Biochemist: A phenylalanine sits amid the helical residues of this site, on a thioredoxin-like fold domain-containing protein from Bacillaceae. What faces it?

The target sequence is: MHLLLFTASTCPKCTIVKNFMQQQRIQPEVVSADKNRVLADRFQVFSVPTTILLTDDKTEIARSTGVNPNELLNMFQQFQGGTI

The starting minibinder, 88 residues long, is: SEEDLSNEELLDVNEAMLAMLEALAARVARADPDSEEGRDLRRRARDFFREQSREFDRNQDRLDESQDDARRENRRTMRRIRRVLFGS

Modelled complex:
């Protein structure tokens, strides 16, 4: 699975989510939405932070926009395979 | 700009921090305190609390006096979270 975290250059909430992921030992693929418009458009990312869980084939399983702790924790559990 | 966050922006950031901390505190409270998983979760939640507390306090100090009620409420919530994570 792949976990994408879309950010922007000035985004305090993005920092909160990134730090939360580090504390939960989650290593996302960080994507700058303002520098990578193609990828942001492909996944229809309209605001940051946005967290997207993908299969290995890049099919979207889940997403969370903003700071929603329960959505993020559920996605982390899925990302880790649910056995941890 | 980046160095001049408004009162609304400062509160929004701190409220997001509180939401994340509340969710972690709830998980710690539900975890078995005698298990390795529960002890590790509590330790990591305490580390995150300590890290976020510094930024939280800095943002609270930057708020105008017009925000005294919000500042006080956010500090109450932070103290409640601290009690859950560190106990009494």
């Amino acid at each position: 699975m792949h976990l994408l975290l879309f950010t922007a250059s000035t985004c305090p909430k993005c920092t909160i989510v990134k730090n939360f992921m580090q504390q939960q030992r989650i290593q996302p693929e960080v994507v700058s939405a303002d520098k990578n418009r193609v990828l942001a458009d492909r996944f229809q990312v309209f605001s940051v932070p946005t967290t997207i869980l993908l299969t290995d084939d890049k099919t979207e399983i889940a997403r969370s926009t903003g700071v929603n702790p329960n959505e993020l924790l559920n996605m982390f559990q899925q990302f880790q395979g649910g056995t941890i | 700009s980046e160095e001049d966050l408004s009162n609304e922006e400062l509160l929004d950031v701190n409220e997001a921090m509180l939401a994340m901390l509340e969710a972690l505190a709830a998980r710690v409270a539900r975890a078995d305190p005698d298990s390795e998983e529960g002890r590790d979760l509590r330790r990591r939640a305490r580390d995150f609390f300590r890290e976020q507390s510094r930024e939280f306090d800095r943002n609270q100090d930057r708020l105008d006096e017009s925000q005294d009620d919000a500042r006080r409420e956010n500090r109450r919530t932070m103290r409640r979270i601290r009690r859950v994570l560190f106990g009494s």

Structural biologist: The binder meets that ring, the target's Phe20, with Met20 and Leu24 from helix 1 and Phe48 from helix 2. At the edges, binder Asp12 and Asp40 form salt bridges with target Lys13 and Arg25. All the structures and outcomes here are computed predictions, untested by experiment.

Biochemist: What does p.Ala23Val/p.Arg27Val do in the binder's helix 1?

Structural biologist: Predicted binding is essentially unchanged. Val23 keeps alanine's contact with target Pro69 and also reaches Asn70, while Val27 only grazes target Leu73, against which the longer arginine rested. A gain and a loss may cancel, but the swaps come together, so that is uncertain. The starting design remains the parent, the best so far and the basis for further swaps.

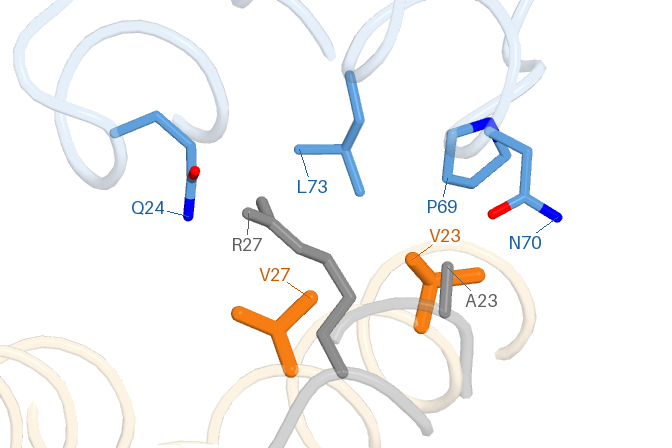
The p.Ala23Val/p.Arg27Val swaps near target Gln24, Pro69, Asn70 and Leu73, with old side chains gray, new ones orange and target residues blue. Dashes in these pictures mark polar contacts in a single prediction; a bond that most other predictions lack is treated as absent in the text.

Biochemist: And p.Arg44Glu, a charge reversal in helix 2?

Structural biologist: It is predicted to weaken binding, so it is dropped. Arg44 hydrogen-bonds to the backbone of target Gln23 and lies against Gln23 and Arg25, despite sharing the latter's charge. Glu44 retains a backbone hydrogen bond and pairs with Arg25, but that packing goes, as does binder Asp40's bridge to Arg25. The mutant seems to trade one salt bridge for another while giving up arginine's fit.

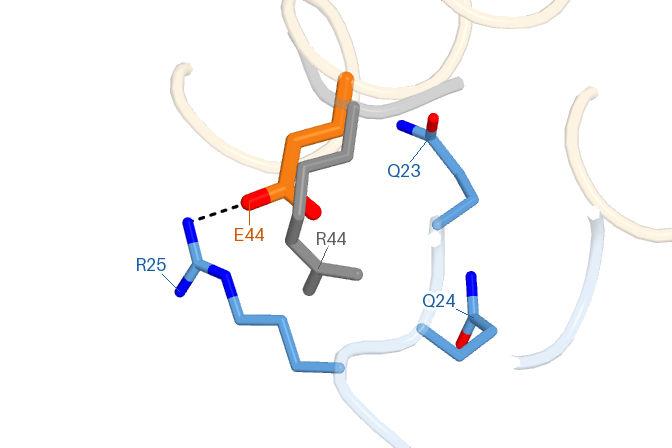
The p.Arg44Glu swap beside target Gln23, Gln24 and Raw Arg25 positions.

Biochemist: What about its neighbor, with p.Arg43His?

Structural biologist: That leaves predicted binding about level, and the parent stays. Arg43 also puts a positive charge near target Arg25, whereas His43 has no lasting contact. Binder Met20 picks up target Leu72. The repulsion was perhaps mild, as it often is between flexible surface side chains.

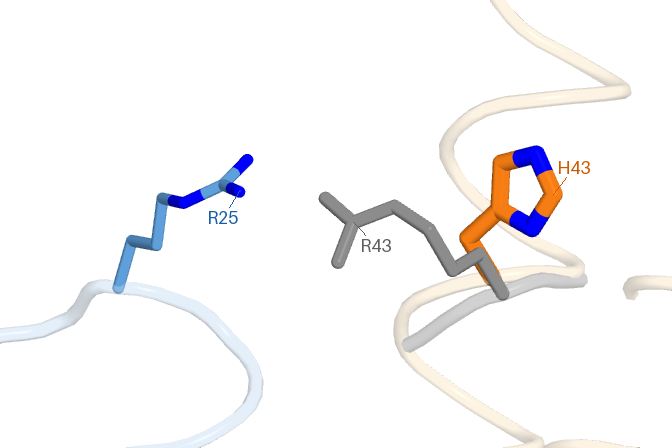
The p.Arg43His swap near target Arg25.

Biochemist: How does p.Arg44Tyr fare?

Structural biologist: This mutant is predicted to weaken binding severely and is set aside. No reliable pose emerges, so there are no new contacts to compare with arginine's hold on target Gln23 and Arg25. Taken with the glutamate, it suggests that this spot suits a long, flexible hydrogen-bond donor.

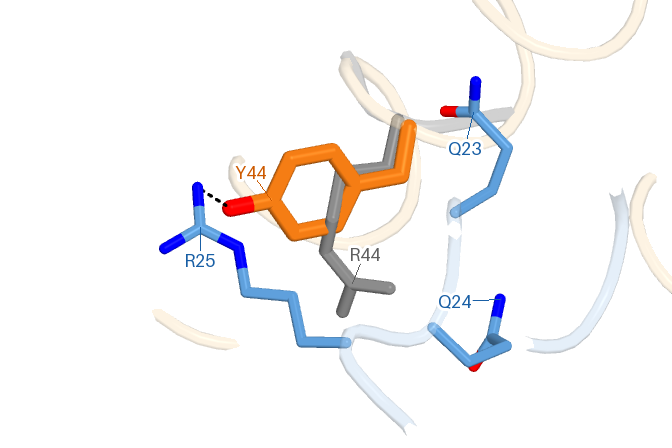
The p.Arg44Tyr swap with target Gln23, Gln24 and Arg25.

Biochemist: In helix 1, what comes of p.Ala19Lys?

Structural biologist: The swap is predicted to strengthen binding, and this mutant becomes the parent. Both alanine and lysine rest against target Pro69. Lysine's long hydrocarbon stem may cover the proline ring better while its charge stays in water, though no new contact accounts for the gain.

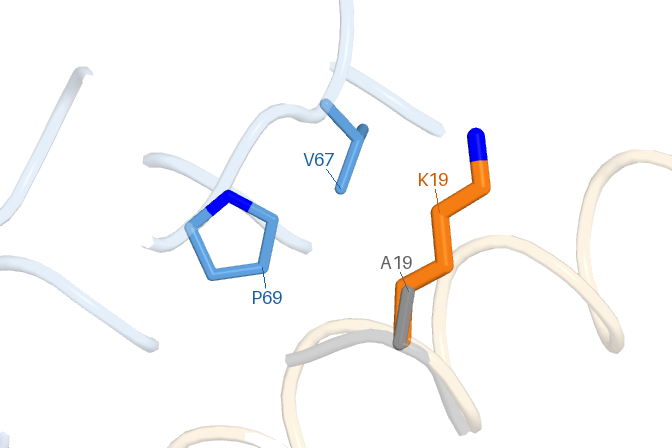
The p.Ala19Lys swap beside target Val67 and Pro69.

Biochemist: And p.Arg27Gln on that parent?

Structural biologist: Binding is predicted to strengthen, so Gln27 is carried forward. In the parent, Arg27 hydrogen-bonds to target Gln24 and leans on Leu73; glutamine keeps the bond and leaves the leucine. Binder Met20 gains target Ile16 and Val17, and binder Leu24 gains target Gln23. A shorter, neutral partner for Gln24 may let the helix settle closer.

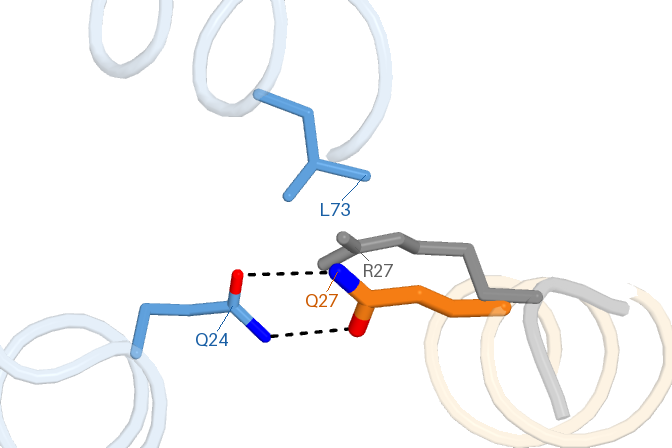
The p.Arg27Gln swap with target Gln24 and Leu73.

Biochemist: What happens further along the helix, with p.Ala29Gln?

Structural biologist: The prediction shows no real change in binding. Neither alanine nor glutamine holds a contact with the target, so the added amide presumably has nothing to offer the interface. The parent keeps Ala29.

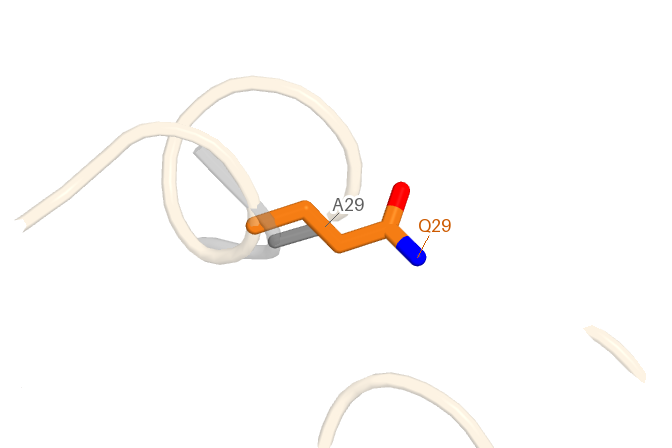
The p.Ala29Gln swap, with no target residue near enough to draw.

Biochemist: How about p.Ala45Tyr/p.Glu51Gln in helix 2?

Structural biologist: Together they are predicted to strengthen binding, and both enter the parent. Ala45 only brushed target Gln23, but Tyr45 is long enough to hydrogen-bond to Gln24. Gln51 gives up glutamate's faint touch on target Asn19.

Helix 1 adjusts too. Binder Asp12 nestles against target Lys13, binder Ala23 against target Phe20, and binder Met20 gains Asn19 while leaving Val17 and Pro69. Binder Met17 loosens from target Ile16. The tyrosine's bond is a tempting explanation, but neither swap appears alone, so the credit stays shared.

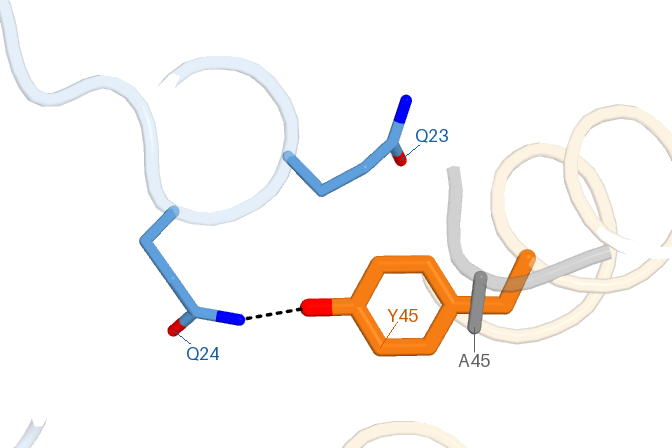
The p.Ala45Tyr swap beside target Gln23 and Gln24.

Biochemist: What does p.Gln52His do in the same helix?

Structural biologist: It is predicted to weaken binding and is not kept. Gln52 hardly reaches target Asn19, whereas His52 hydrogen-bonds to it and presses against both it and Ile16. Binder Met17 and Met20 also gain hydrophobic contacts. However, binder Tyr45 loses its bond to target Gln24, Ala23 leaves target Phe20, and Met20 leaves Asn19. The ring may win its local contacts by shifting the rest of the binder.

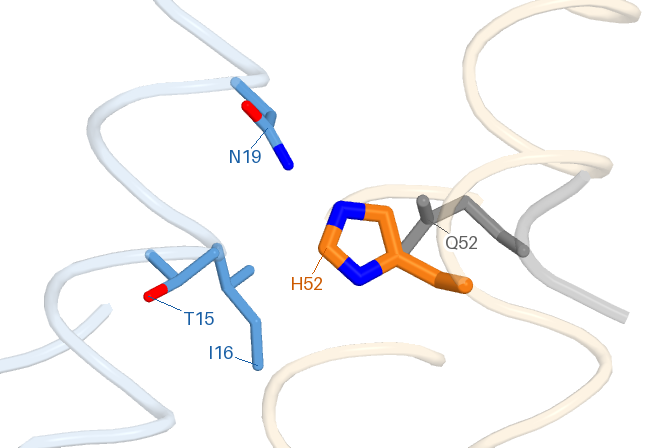
The p.Gln52His swap with target Thr15, Ile16 and Asn19.

Biochemist: And p.Leu24Ala/p.Phe48Gln, one swap in each helix?

Structural biologist: That pair is predicted to weaken binding sharply, so the parent stands. Leu24 lay against target Phe20 and Gln23, and alanine reaches neither. Phe48 covered target Asn19 and Gln23, and glutamine keeps only Gln23. Binder Met20 shifts from Asn19 toward target Val67 and Pro69. Removing so much hydrophobic bulk probably leaves the center poorly filled, though each swap's share is unknown.

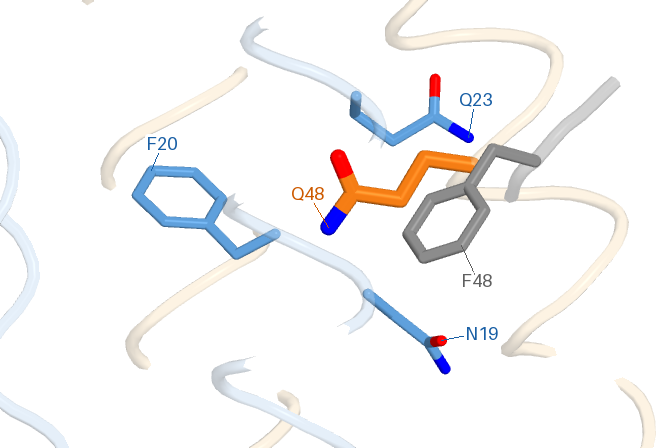
The p.Phe48Gln swap beside target Asn19, Phe20 and Gln23.

Biochemist: What about p.Met17Ile/p.Asp64Ser?

Structural biologist: Binding is predicted to weaken, and both swaps are discarded. In helix 1, Ile17 sits firmly against target Ile16, which methionine only skimmed, and binder Val13 joins it. Yet binder Met20, Ala23 and Leu24 lose target Asn19, Phe20 and Gln23, respectively. Position 64, in a binder loop, makes no regular target contact with either side chain.

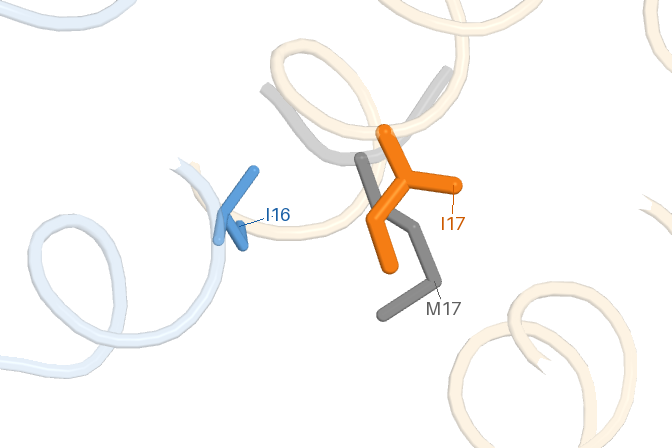
The p.Met17Ile swap from the double mutant, beside target Ile16.

Biochemist: And p.Met17Ile by itself?

Structural biologist: Alone, it is predicted to weaken binding greatly, so Met17 stays. Isoleucine again meets target Ile16, and the same central contacts vanish, which shows that this swap suffices for the loss. Its branch near the backbone may prop the helix away where methionine can bend aside. The contacts do not explain why the double mutant suffers less.

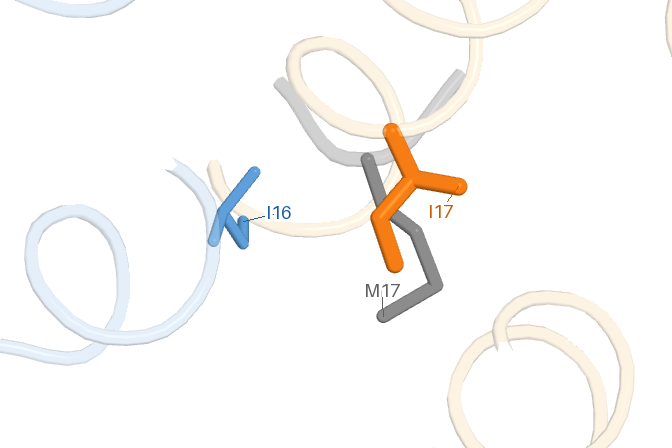
The p.Met17Ile swap alone, beside target Ile16.

Biochemist: What follows from p.Asp47Arg/p.Asp61Arg?

Structural biologist: Predicted binding hardly moves, and the parent is retained. These helix 2 positions have no consistent target contact as aspartate or arginine. Even a sizable shift in charge seems to matter little when it falls outside the interface.

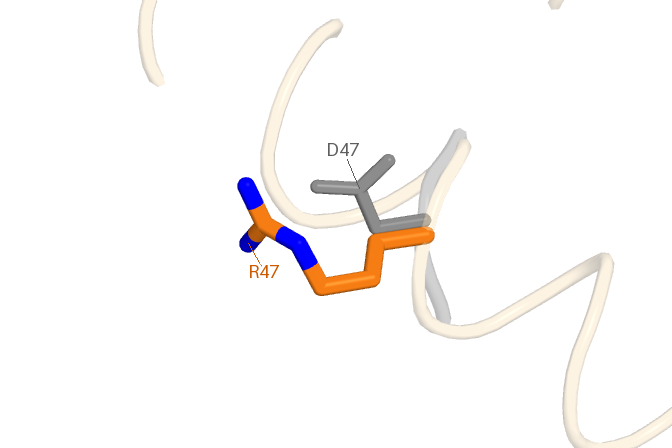
The p.Asp47Arg swap, with no target residue close enough to show.

Biochemist: How does p.Val13Met turn out in helix 1?

Structural biologist: It is predicted to weaken binding substantially and is rejected. Methionine touches target Pro12 just as valine does, but binder Met20 loses target Asn19 and binder Leu24 loses target Gln23. I infer that the compact valine fits this end of the site, and that a longer side chain disturbs packing further along the helix.

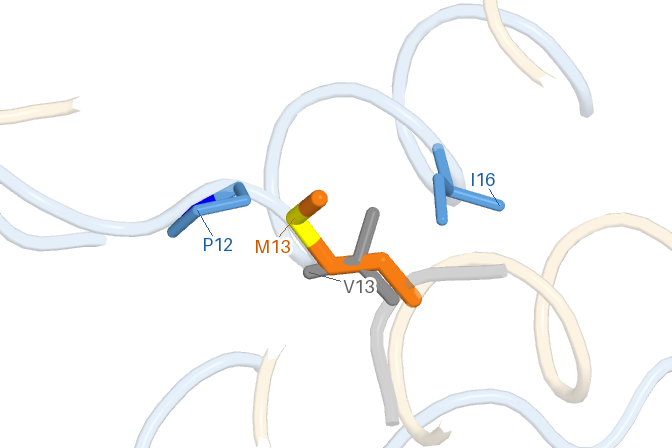
The p.Val13Met swap with target Pro12 and Ile16.

Biochemist: And p.Glu2Asp, in the binder's N-terminal loop?

Structural biologist: Binding is predicted to stay much the same, so Glu2 remains. Glutamate has no stable target contact, and aspartate just grazes target Pro12. The charge is conserved, and so light a touch probably adds little.

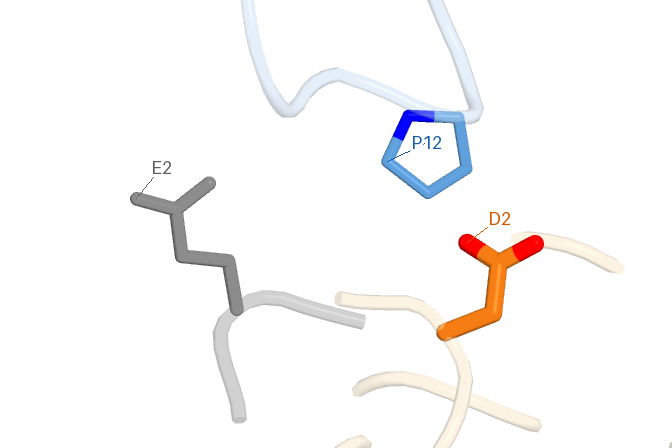
The p.Glu2Asp swap near target Pro12, with the old binder superimposed on the new pose.

Biochemist: What does p.Gln27Met do?

Structural biologist: This swap is predicted to weaken binding markedly, and glutamine stays. Methionine exchanges the hydrogen bond to target Gln24 for contact with Leu73. Despite gains at binder Met17 and Arg44, binder Asp12, Met20 and Ala23 lose their packing against target Lys13, Asn19 and Phe20. The bond may help hold this parent's pose. Valine was tolerated here earlier, but alongside p.Ala23Val and in the starting design, so the need may depend on context.

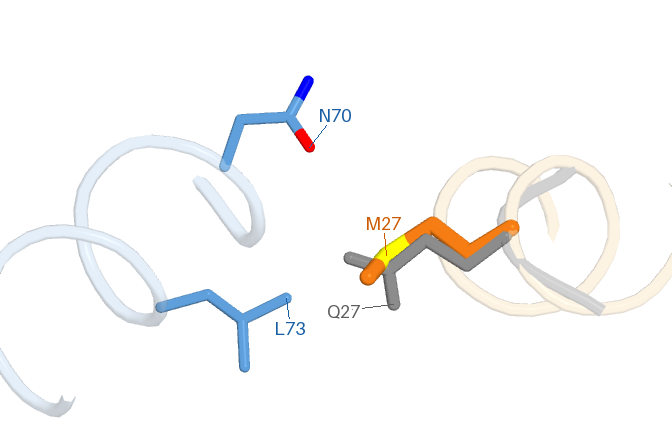
The p.Gln27Met swap with target Asn70 and Leu73, the old binder overlaid on the new pose.

Biochemist: Which design comes out best overall?

Structural biologist: The parent carrying p.Ala19Lys/p.Arg27Gln/p.Ala45Tyr/p.Glu51Gln. These swaps are predicted to strengthen binding greatly over the start, and the modelled interface is confident.

Its sequence is: SEEDLSNEELLDVNEAMLKMLEALAAQVARADPDSEEGRDLRRRYRDFFRQQSREFDRNQDRLDESQDDARRENRRTMRRIRRVLFGS

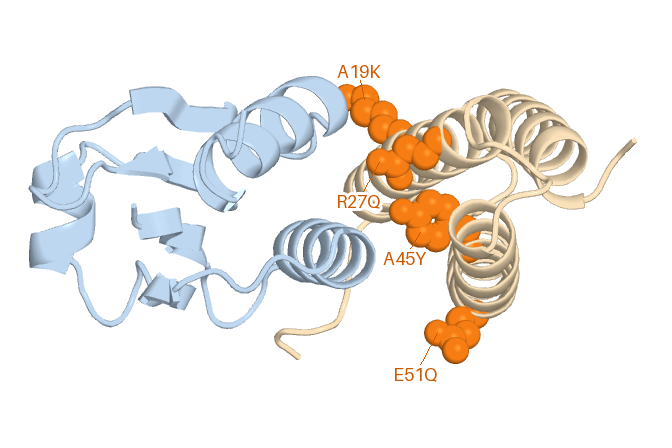
The whole final complex, with the target pale blue, the binder pale orange and side chains that differ from the start as orange spheres.

Biochemist: So what does this target want from a binder?

Structural biologist: The predictions favor a hydrophobic center, with binder Met20, Ala23 and Leu24 around target Phe20, and Phe48 across target Asn19 and Gln23. Along helix 1, they favor compact Val13 at target Pro12, small Ala16 at Lys13 and Val67, flexible Met17 near Ile16, and long Lys19 over Pro69.

The rim suits polar partners. Binder Gln27 and Tyr45 hydrogen-bond to target Gln24, and Arg44 to the backbone of target Gln23, while Asp12 and Asp40 pair with target Lys13 and Arg25.

The binder swaps to avoid are methionine at 13 or 27, isoleucine at 17, glutamate or tyrosine at 44, histidine at 52, and trimming Leu24 and Phe48 together. Swaps confined to positions outside the interface offer little, and a new local contact tends to be a poor trade when the central packing slips.